Client: The target is a DUF6841 domain-containing protein.

Target sequence: MPLDADSVDRWIAEYLGTFAACARGEVDMATLLPYYGVPLIFTSADGVTTVMTDDEAAAVIQSLIDGLRANGYHRTEVLHPEVTMLNSSSAVYRAAMSRRNSQNEEIDCPTVTYIVTDDVAGPRIVLLAAG

Starting minibinder: GEEERLREEIAENEEALEELAEEITDYMAARGFVLEKFDIGAYLAYALQNFDDEDLFGFFRLLTAYILTYRKNQREIAALES

This is the structural model for those sequences.
């Protein structure tokens, strides 16, 4: 089934809600993990990391969640989302991601880039870049 | 049979991966970044810091083709080994 910009936008919104719920302890990693596909590429100020297994992906994602929780993370508000279709099975999602605490105060607002691919089991994030 | 078909598809995928790696290498070299050894992570880091949107999205098209071919190949290798 082909992806389009509207379906990618809705799917990323669902993913961000699930990510936030996982960070709040309301859903488990097993519910969040299917949004990602291995090999999964992460970029940060420290460089590029590629994880090849679901266990490695879970560990890296849990580390991201732990860092956000240390700063009071509650939810993500998406600003100025932009979806660019690469083809019928791949897209680039780019947005400013205002991370908010439980009092709706902004913790930070990085620009985030996702690459979403549609594979046999549905859409997957295969690249996450923050910066 | 099924085993022979999988082996043929795996060989085709591995040839496609080699061709995509060459395309990515050439794409990056044309834009000023050369490595001694193919390294997707290093290419990605350079592209994110240095490319405008047009060049970055062109790189992303090659990268996603590579990733999808890699994933297909890994599924077929797993099927052959089961």

The structures and outcomes here are all computed predictions, untested by experiment.

Suppose someone swaps F57W and Y70L into the binder. Would that be an upgrade for binding?

Consultant: No, a large predicted downgrade. Binder F57 rests against target T84 and V92, and binder Y70 against target P39 and M52. With both helix 3 positions changed, the binder has no reliable placement, and neither substitution can be blamed alone. The start remains the incumbent, the best design so far, on which each step builds.

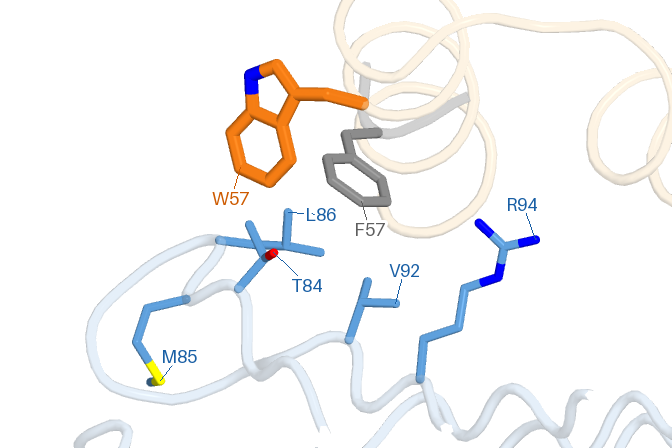
F57W, with the old side chain gray, the new one orange, and target T84, M85, L86, V92 and R94 blue. Only one of the repeated predictions is pictured each time, with dashes for its possible hydrogen bonds; the text goes by what most predictions agree on, which may be fewer bonds.

Client: Is binding preserved, improved, or reduced following R61V?

Consultant: Reduced, in the prediction. Binder R61 lies against target L86, which the shorter valine hardly reaches. The salt bridge from binder D53 to target R94 also disappears, and new contacts elsewhere apparently fail to compensate.

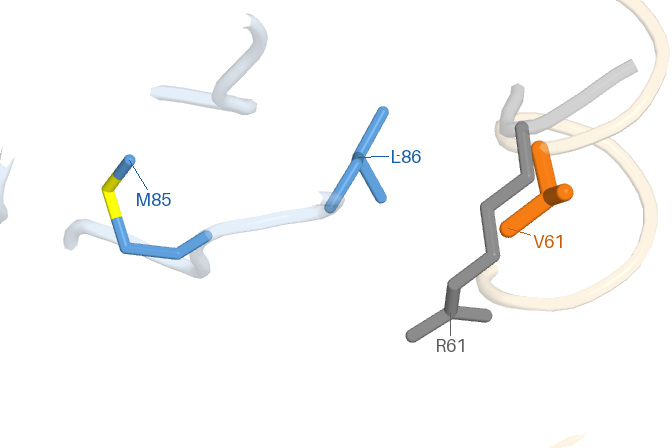
R61V beside target M85 and L86.

Client: What consequence does F60L have for binding?

Consultant: Predicted binding becomes weaker. Binder F60 covers a largely hydrophobic patch of target L86, V92, T113 and I115. Leucine is also hydrophobic but may fit this surface less well than the flat ring, although the variant's position is too uncertain to tell.

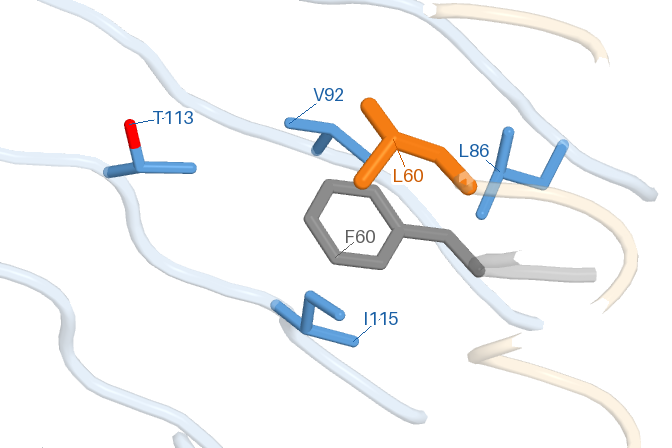
F60L with target L86, V92, T113 and I115.

Client: For F60D, what is the direction of any change in binding?

Consultant: Essentially no change is predicted, so the incumbent stays. The binder shifts, and its aspartate keeps contact with target L86 while hydrogen bonding to target N87 and S90. Binder L44 and L48 now reach target I115. These gains may offset the loss of the ring and of other contacts, including binder D53's salt bridge.

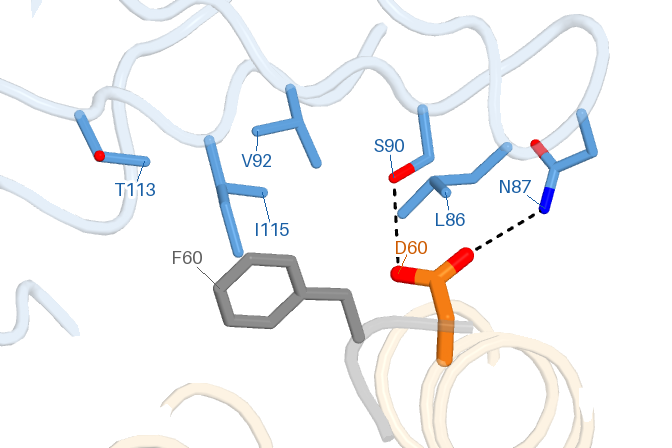
F60D with target L86, N87, S90, V92, T113 and I115.

Client: My colleague thinks the variant with R5E and A45K binds more poorly than the incumbent. Is that true?

Consultant: Yes, the prediction sides with your colleague. Binder position 5 has no lasting target contact in either form. Binder A45 only grazes target V48, whereas the lysine hydrogen bonds to the backbone of the target's own A45. Contacts along helix 3 are both gained and lost, leaving no clear cause for the decline.

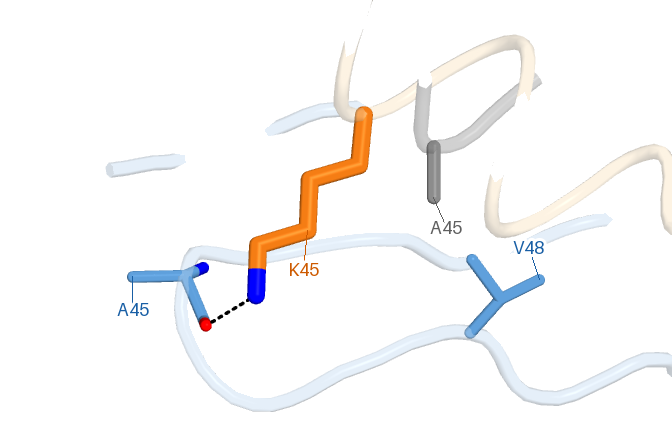
Binder substitution A45K near target A45 and V48.

Client: Would swapping in R71P be an upgrade?

Consultant: No, a severe downgrade in the model, with no dependable bound arrangement. Binder R71 hydrogen bonds to the backbone of target V38 and forms a salt bridge with target D119. Proline can do neither, and probably also disturbs helix 3.

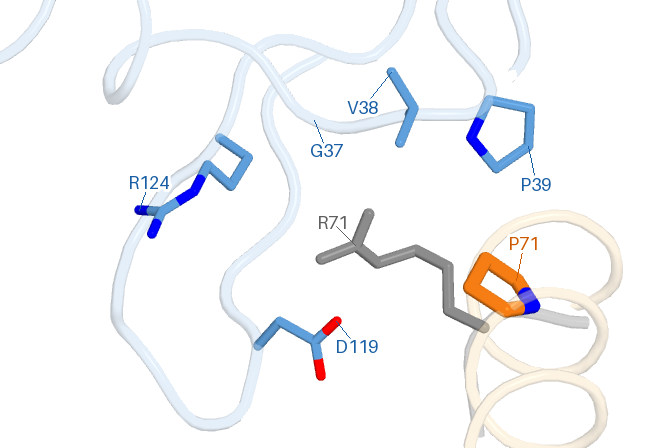
R71P laid onto the incumbent's pose, with target G37, V38, P39, D119 and R124.

Client: Does F57D preserve, improve, or reduce binding?

Consultant: It reduces predicted binding and leaves the docking uncertain. The ring that covers target T84 and V92 gives way to a short, charged side chain, which is probably costly to bury there.

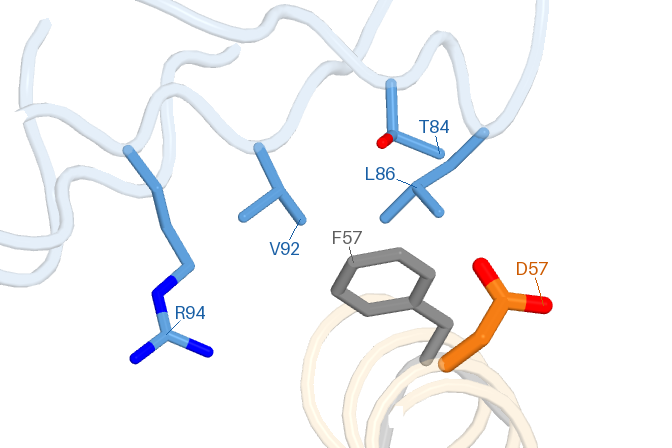
F57D with target T84, L86, V92 and R94.

Client: What does R61Y do to binding?

Consultant: Binding is expected to weaken. Despite its size, tyrosine only brushes target L86, as valine does, and binder T64 and R75 again lose their packing against target S90 and V120, respectively. Arginine's long, flexible stem may suit this spot better than a branch or a ring.

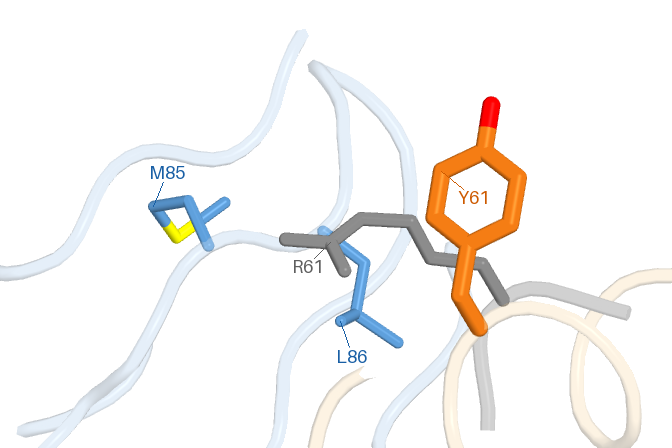
R61Y beside target M85 and L86.

Client: Which way does binding move with F60T and L63M together?

Consultant: Sharply downward in the prediction, with no trustworthy placement. Threonine removes the ring from the patch around target V92, while methionine replaces a leucine that only skims target I115 and L127. Since F60D is tolerated, losing the ring need not be the whole explanation, and this step cannot separate the two substitutions.

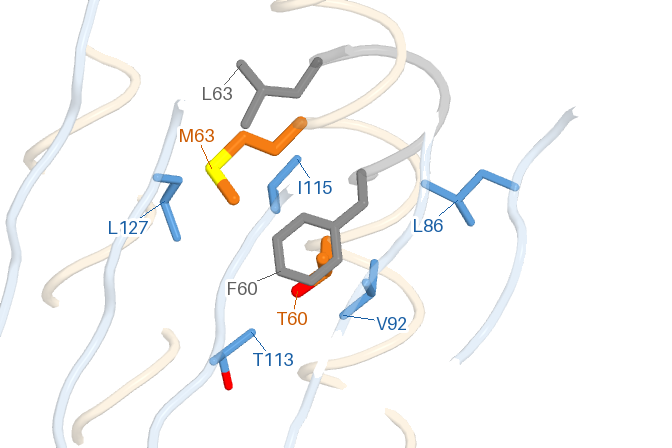
F60T and L63M with target L86, V92, T113, I115 and L127.

Client: Is my colleague right that R71N binds more poorly than the incumbent?

Consultant: Yes, according to the model, which cannot place this variant with confidence. Asparagine can hydrogen bond, but it is neutral and probably too short to link target V38 and D119 as arginine does.

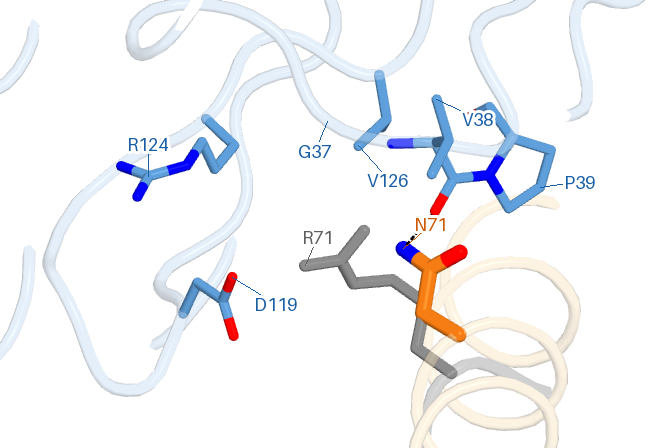
R71N with target G37, V38, P39, D119, R124 and V126.

Client: Suppose someone introduces Q74M and R75Y. Is that an upgrade?

Consultant: Yes, a large predicted upgrade, and this variant becomes the incumbent. Binder Q74 has no stable partner, but methionine settles against target V38. At binder position 75, tyrosine gives up the salt bridge to target D119, keeps contact with target V120 and adds target A121. Better coverage of these nonpolar loop residues plausibly outweighs the lost charge pair, though the credit belongs to the substitutions jointly.

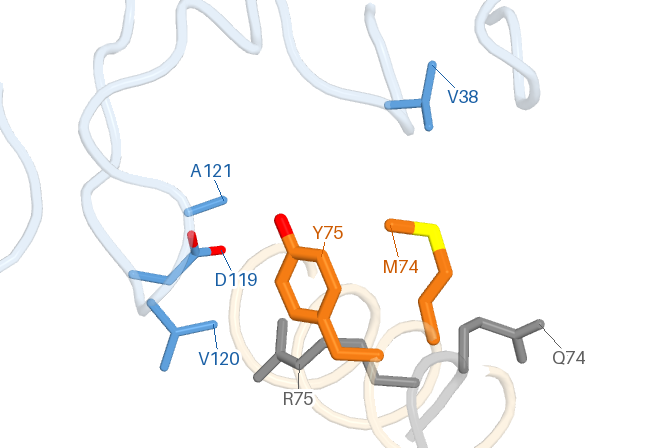
Q74M and R75Y with target V38, D119, V120 and A121.

Client: Is binding preserved, improved, or reduced following R71T?

Consultant: Greatly reduced, in the prediction, and no convincing complex emerges. In the incumbent, binder R71 sits near the like charge of target R124, yet still holds target V38 and D119. Threonine removes that possible repulsion, but the lost hydrogen bond and salt bridge seem to matter much more.

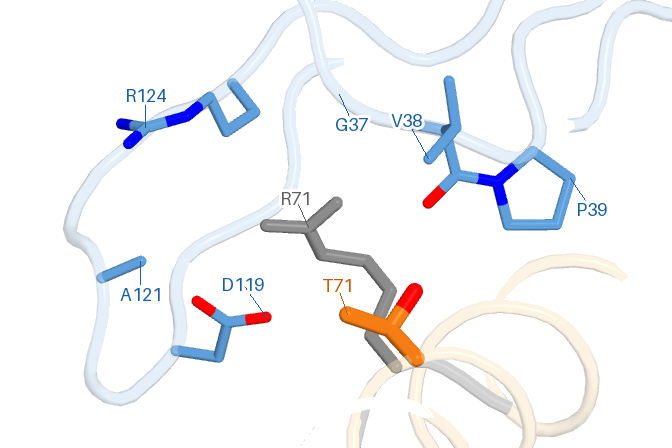
R71T laid onto the incumbent's pose, with target G37, V38, P39, D119, A121 and R124.

Client: What consequence does E76D have?

Consultant: Predicted binding becomes stronger, and E76D is carried forward. Neither the glutamate nor the shorter aspartate makes steady contact with the target. Elsewhere, binder R61 gains a hydrogen bond to the backbone of target L86, and binder F57 loses contact with target V92. The effect may be indirect, as the contacts do not clearly explain it.

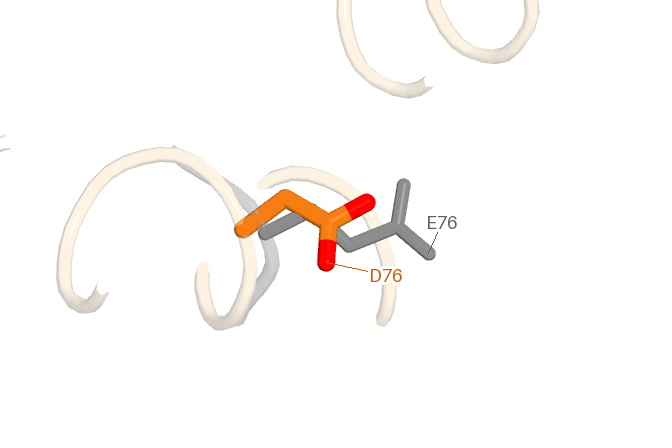
E76D, with no target residue close enough to be drawn.

Client: For L63K, indicate the direction of any change in binding.

Consultant: Downward: modelled binding deteriorates greatly, with no settled pose. In this incumbent, binder L63 lies against I41 on a target strand. Lysine would bring a charge onto that hydrophobic side chain, probably shedding water without gaining a partner.

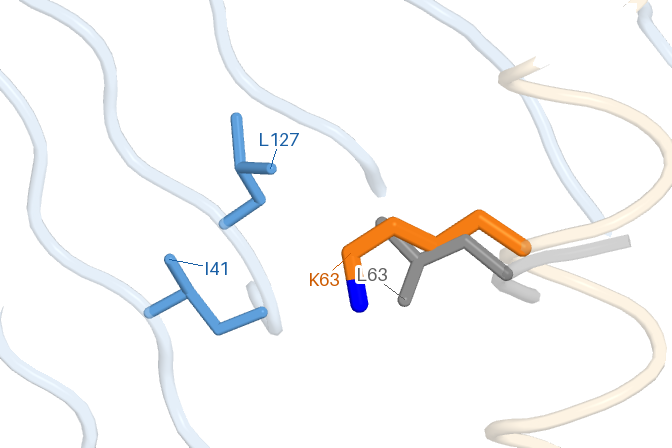
L63K with target I41 and L127.

Client: My colleague expects K72R with Y75R to bind more poorly than the incumbent. What is your opinion?

Consultant: The prediction agrees. Binder Y75 by now hydrogen bonds to target D119 and leans on both D119 and V120. Arginine restores the salt bridge and keeps the V120 contact, but binder M74 loses its hold on target V38. Binder position 72 has no steady contact either way, so position 75 is the likelier cause, though it is not isolated.

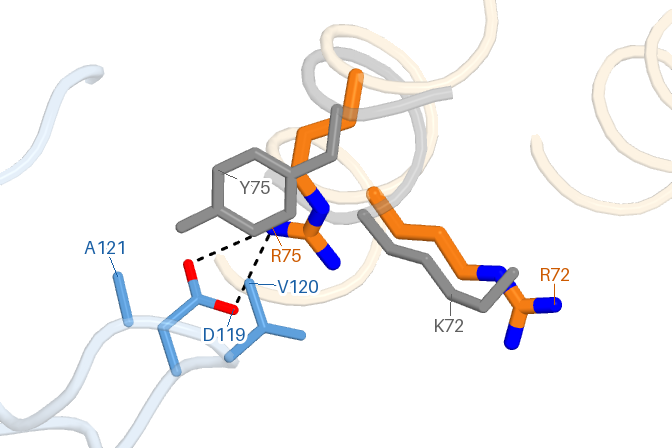
Y75R and K72R with target D119, V120 and A121.

Client: Would L68F be an upgrade for binding?

Consultant: No, a major computed downgrade. Binder L68 fits against target T117 and D119. Phenylalanine meets target D118 instead, and binder T64 also loses target T117. The bulkier ring seems to spoil the fit along this strand, despite some added contacts elsewhere.

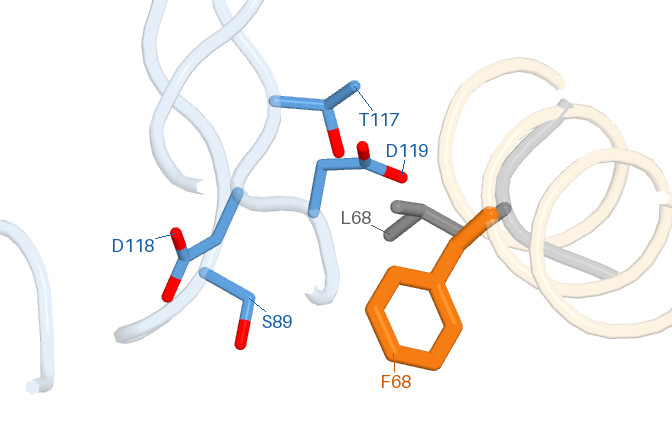
L68F with target S89, T117, D118 and D119.

Client: Does L44A leave binding preserved, improved, or reduced?

Consultant: Improved, in the model, and L44A joins the incumbent. Binder L44, on helix 2, touches target I41 and L127, while alanine keeps only I41. Its neighbors gain, however: binder I40 reaches target I41, binder A45 meets target V48, and binder L48 takes over target L127. The smaller side chain may let helix 2 sit more snugly, even though binder R61 loses its hydrogen bond to the target backbone.

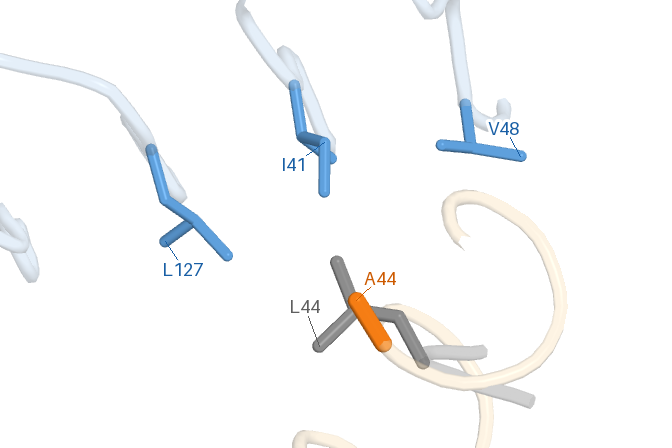
L44A with target I41, V48 and L127.

Client: What happens to binding with L48M and R71Y?

Consultant: It is predicted to become much weaker, with no reliable docking. Binder L48 rests on target L127 and A129, where methionine may fit differently, and tyrosine cannot reproduce binder R71's salt bridge to target D119. The other position 71 variants make R71Y the main suspect, but L48M may contribute.

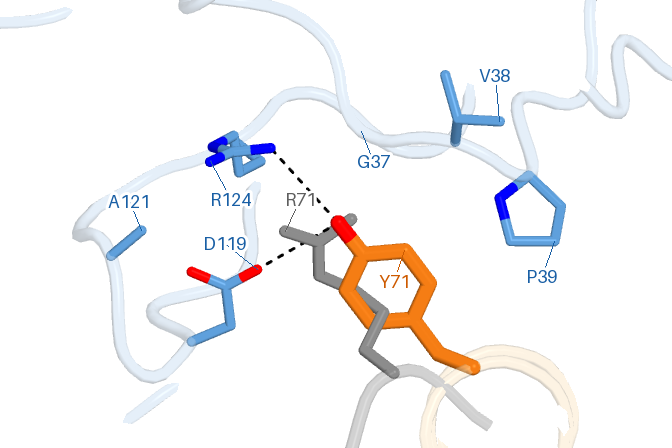
R71Y with target G37, V38, P39, D119, A121 and R124.

Client: In which direction, if any, does A42Q move binding?

Consultant: Neither: predicted binding is about the same, and the incumbent stays. Alanine and glutamine both make only glancing contact with target V48, so the longer side chain appears to add little.

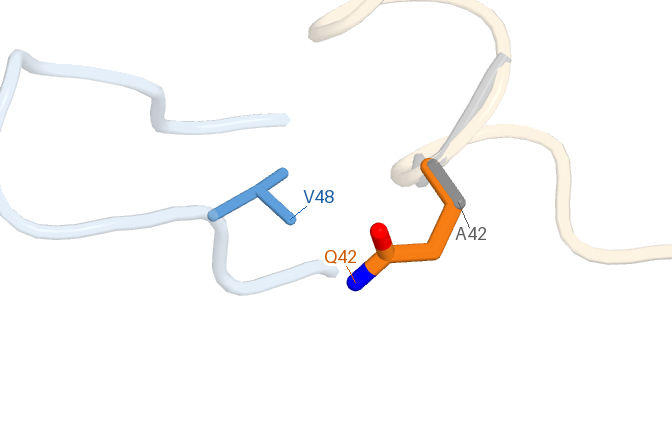
A42Q beside target V48.

Client: Which design is best overall, and what does this target want from a binder?

Consultant: The best carries L44A, Q74M, R75Y and E76D. It is predicted to bind far better than the start, with a confidently modelled interface.

Its sequence: GEEERLREEIAENEEALEELAEEITDYMAARGFVLEKFDIGAYAAYALQNFDDEDLFGFFRLLTAYILTYRKNMYDIAALES

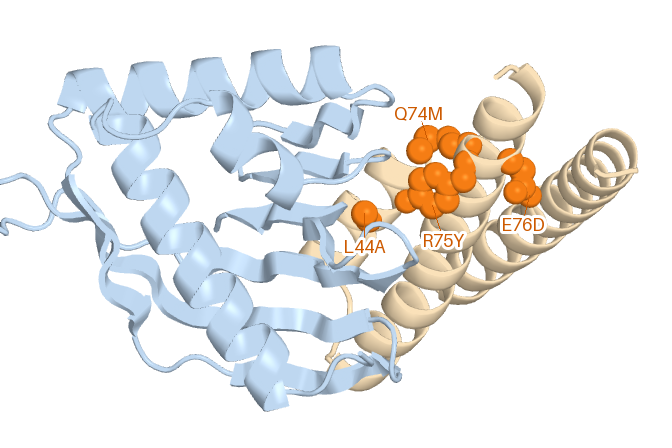
The whole final complex, with the target pale blue, the binder pale orange, and side chains that differ from the start as orange spheres.

The predictions favor a binder whose helix 3 lays hydrophobic side chains across the target's strands. That means phenylalanines at 57 and 60 around target L86 and V92, leucine at 63 on target I41, isoleucine at 67 on target V126, and leucine at 68 against target T117. Aspartate at 60 is tolerated with a shifted pose, but brings no gain.

They also favor arginine at binder position 71, linking the backbone of target V38 to target D119; every replacement tried fares worse. Arginine is preferred at binder position 61 too, beside target L86. Binder D53 pairs with target R94, and binder Y70 covers target P39 and M52, though neither is varied alone. Methionine at 74 and tyrosine at 75 together suit the target's loops at V38 and V120. On helix 2, a small residue at 44 is favored, with binder L48 covering target L127 and A129.

The predictions argue against aspartate at binder position 57, leucine at 60, lysine at 63, phenylalanine at 68, and giving up either R61 or R71.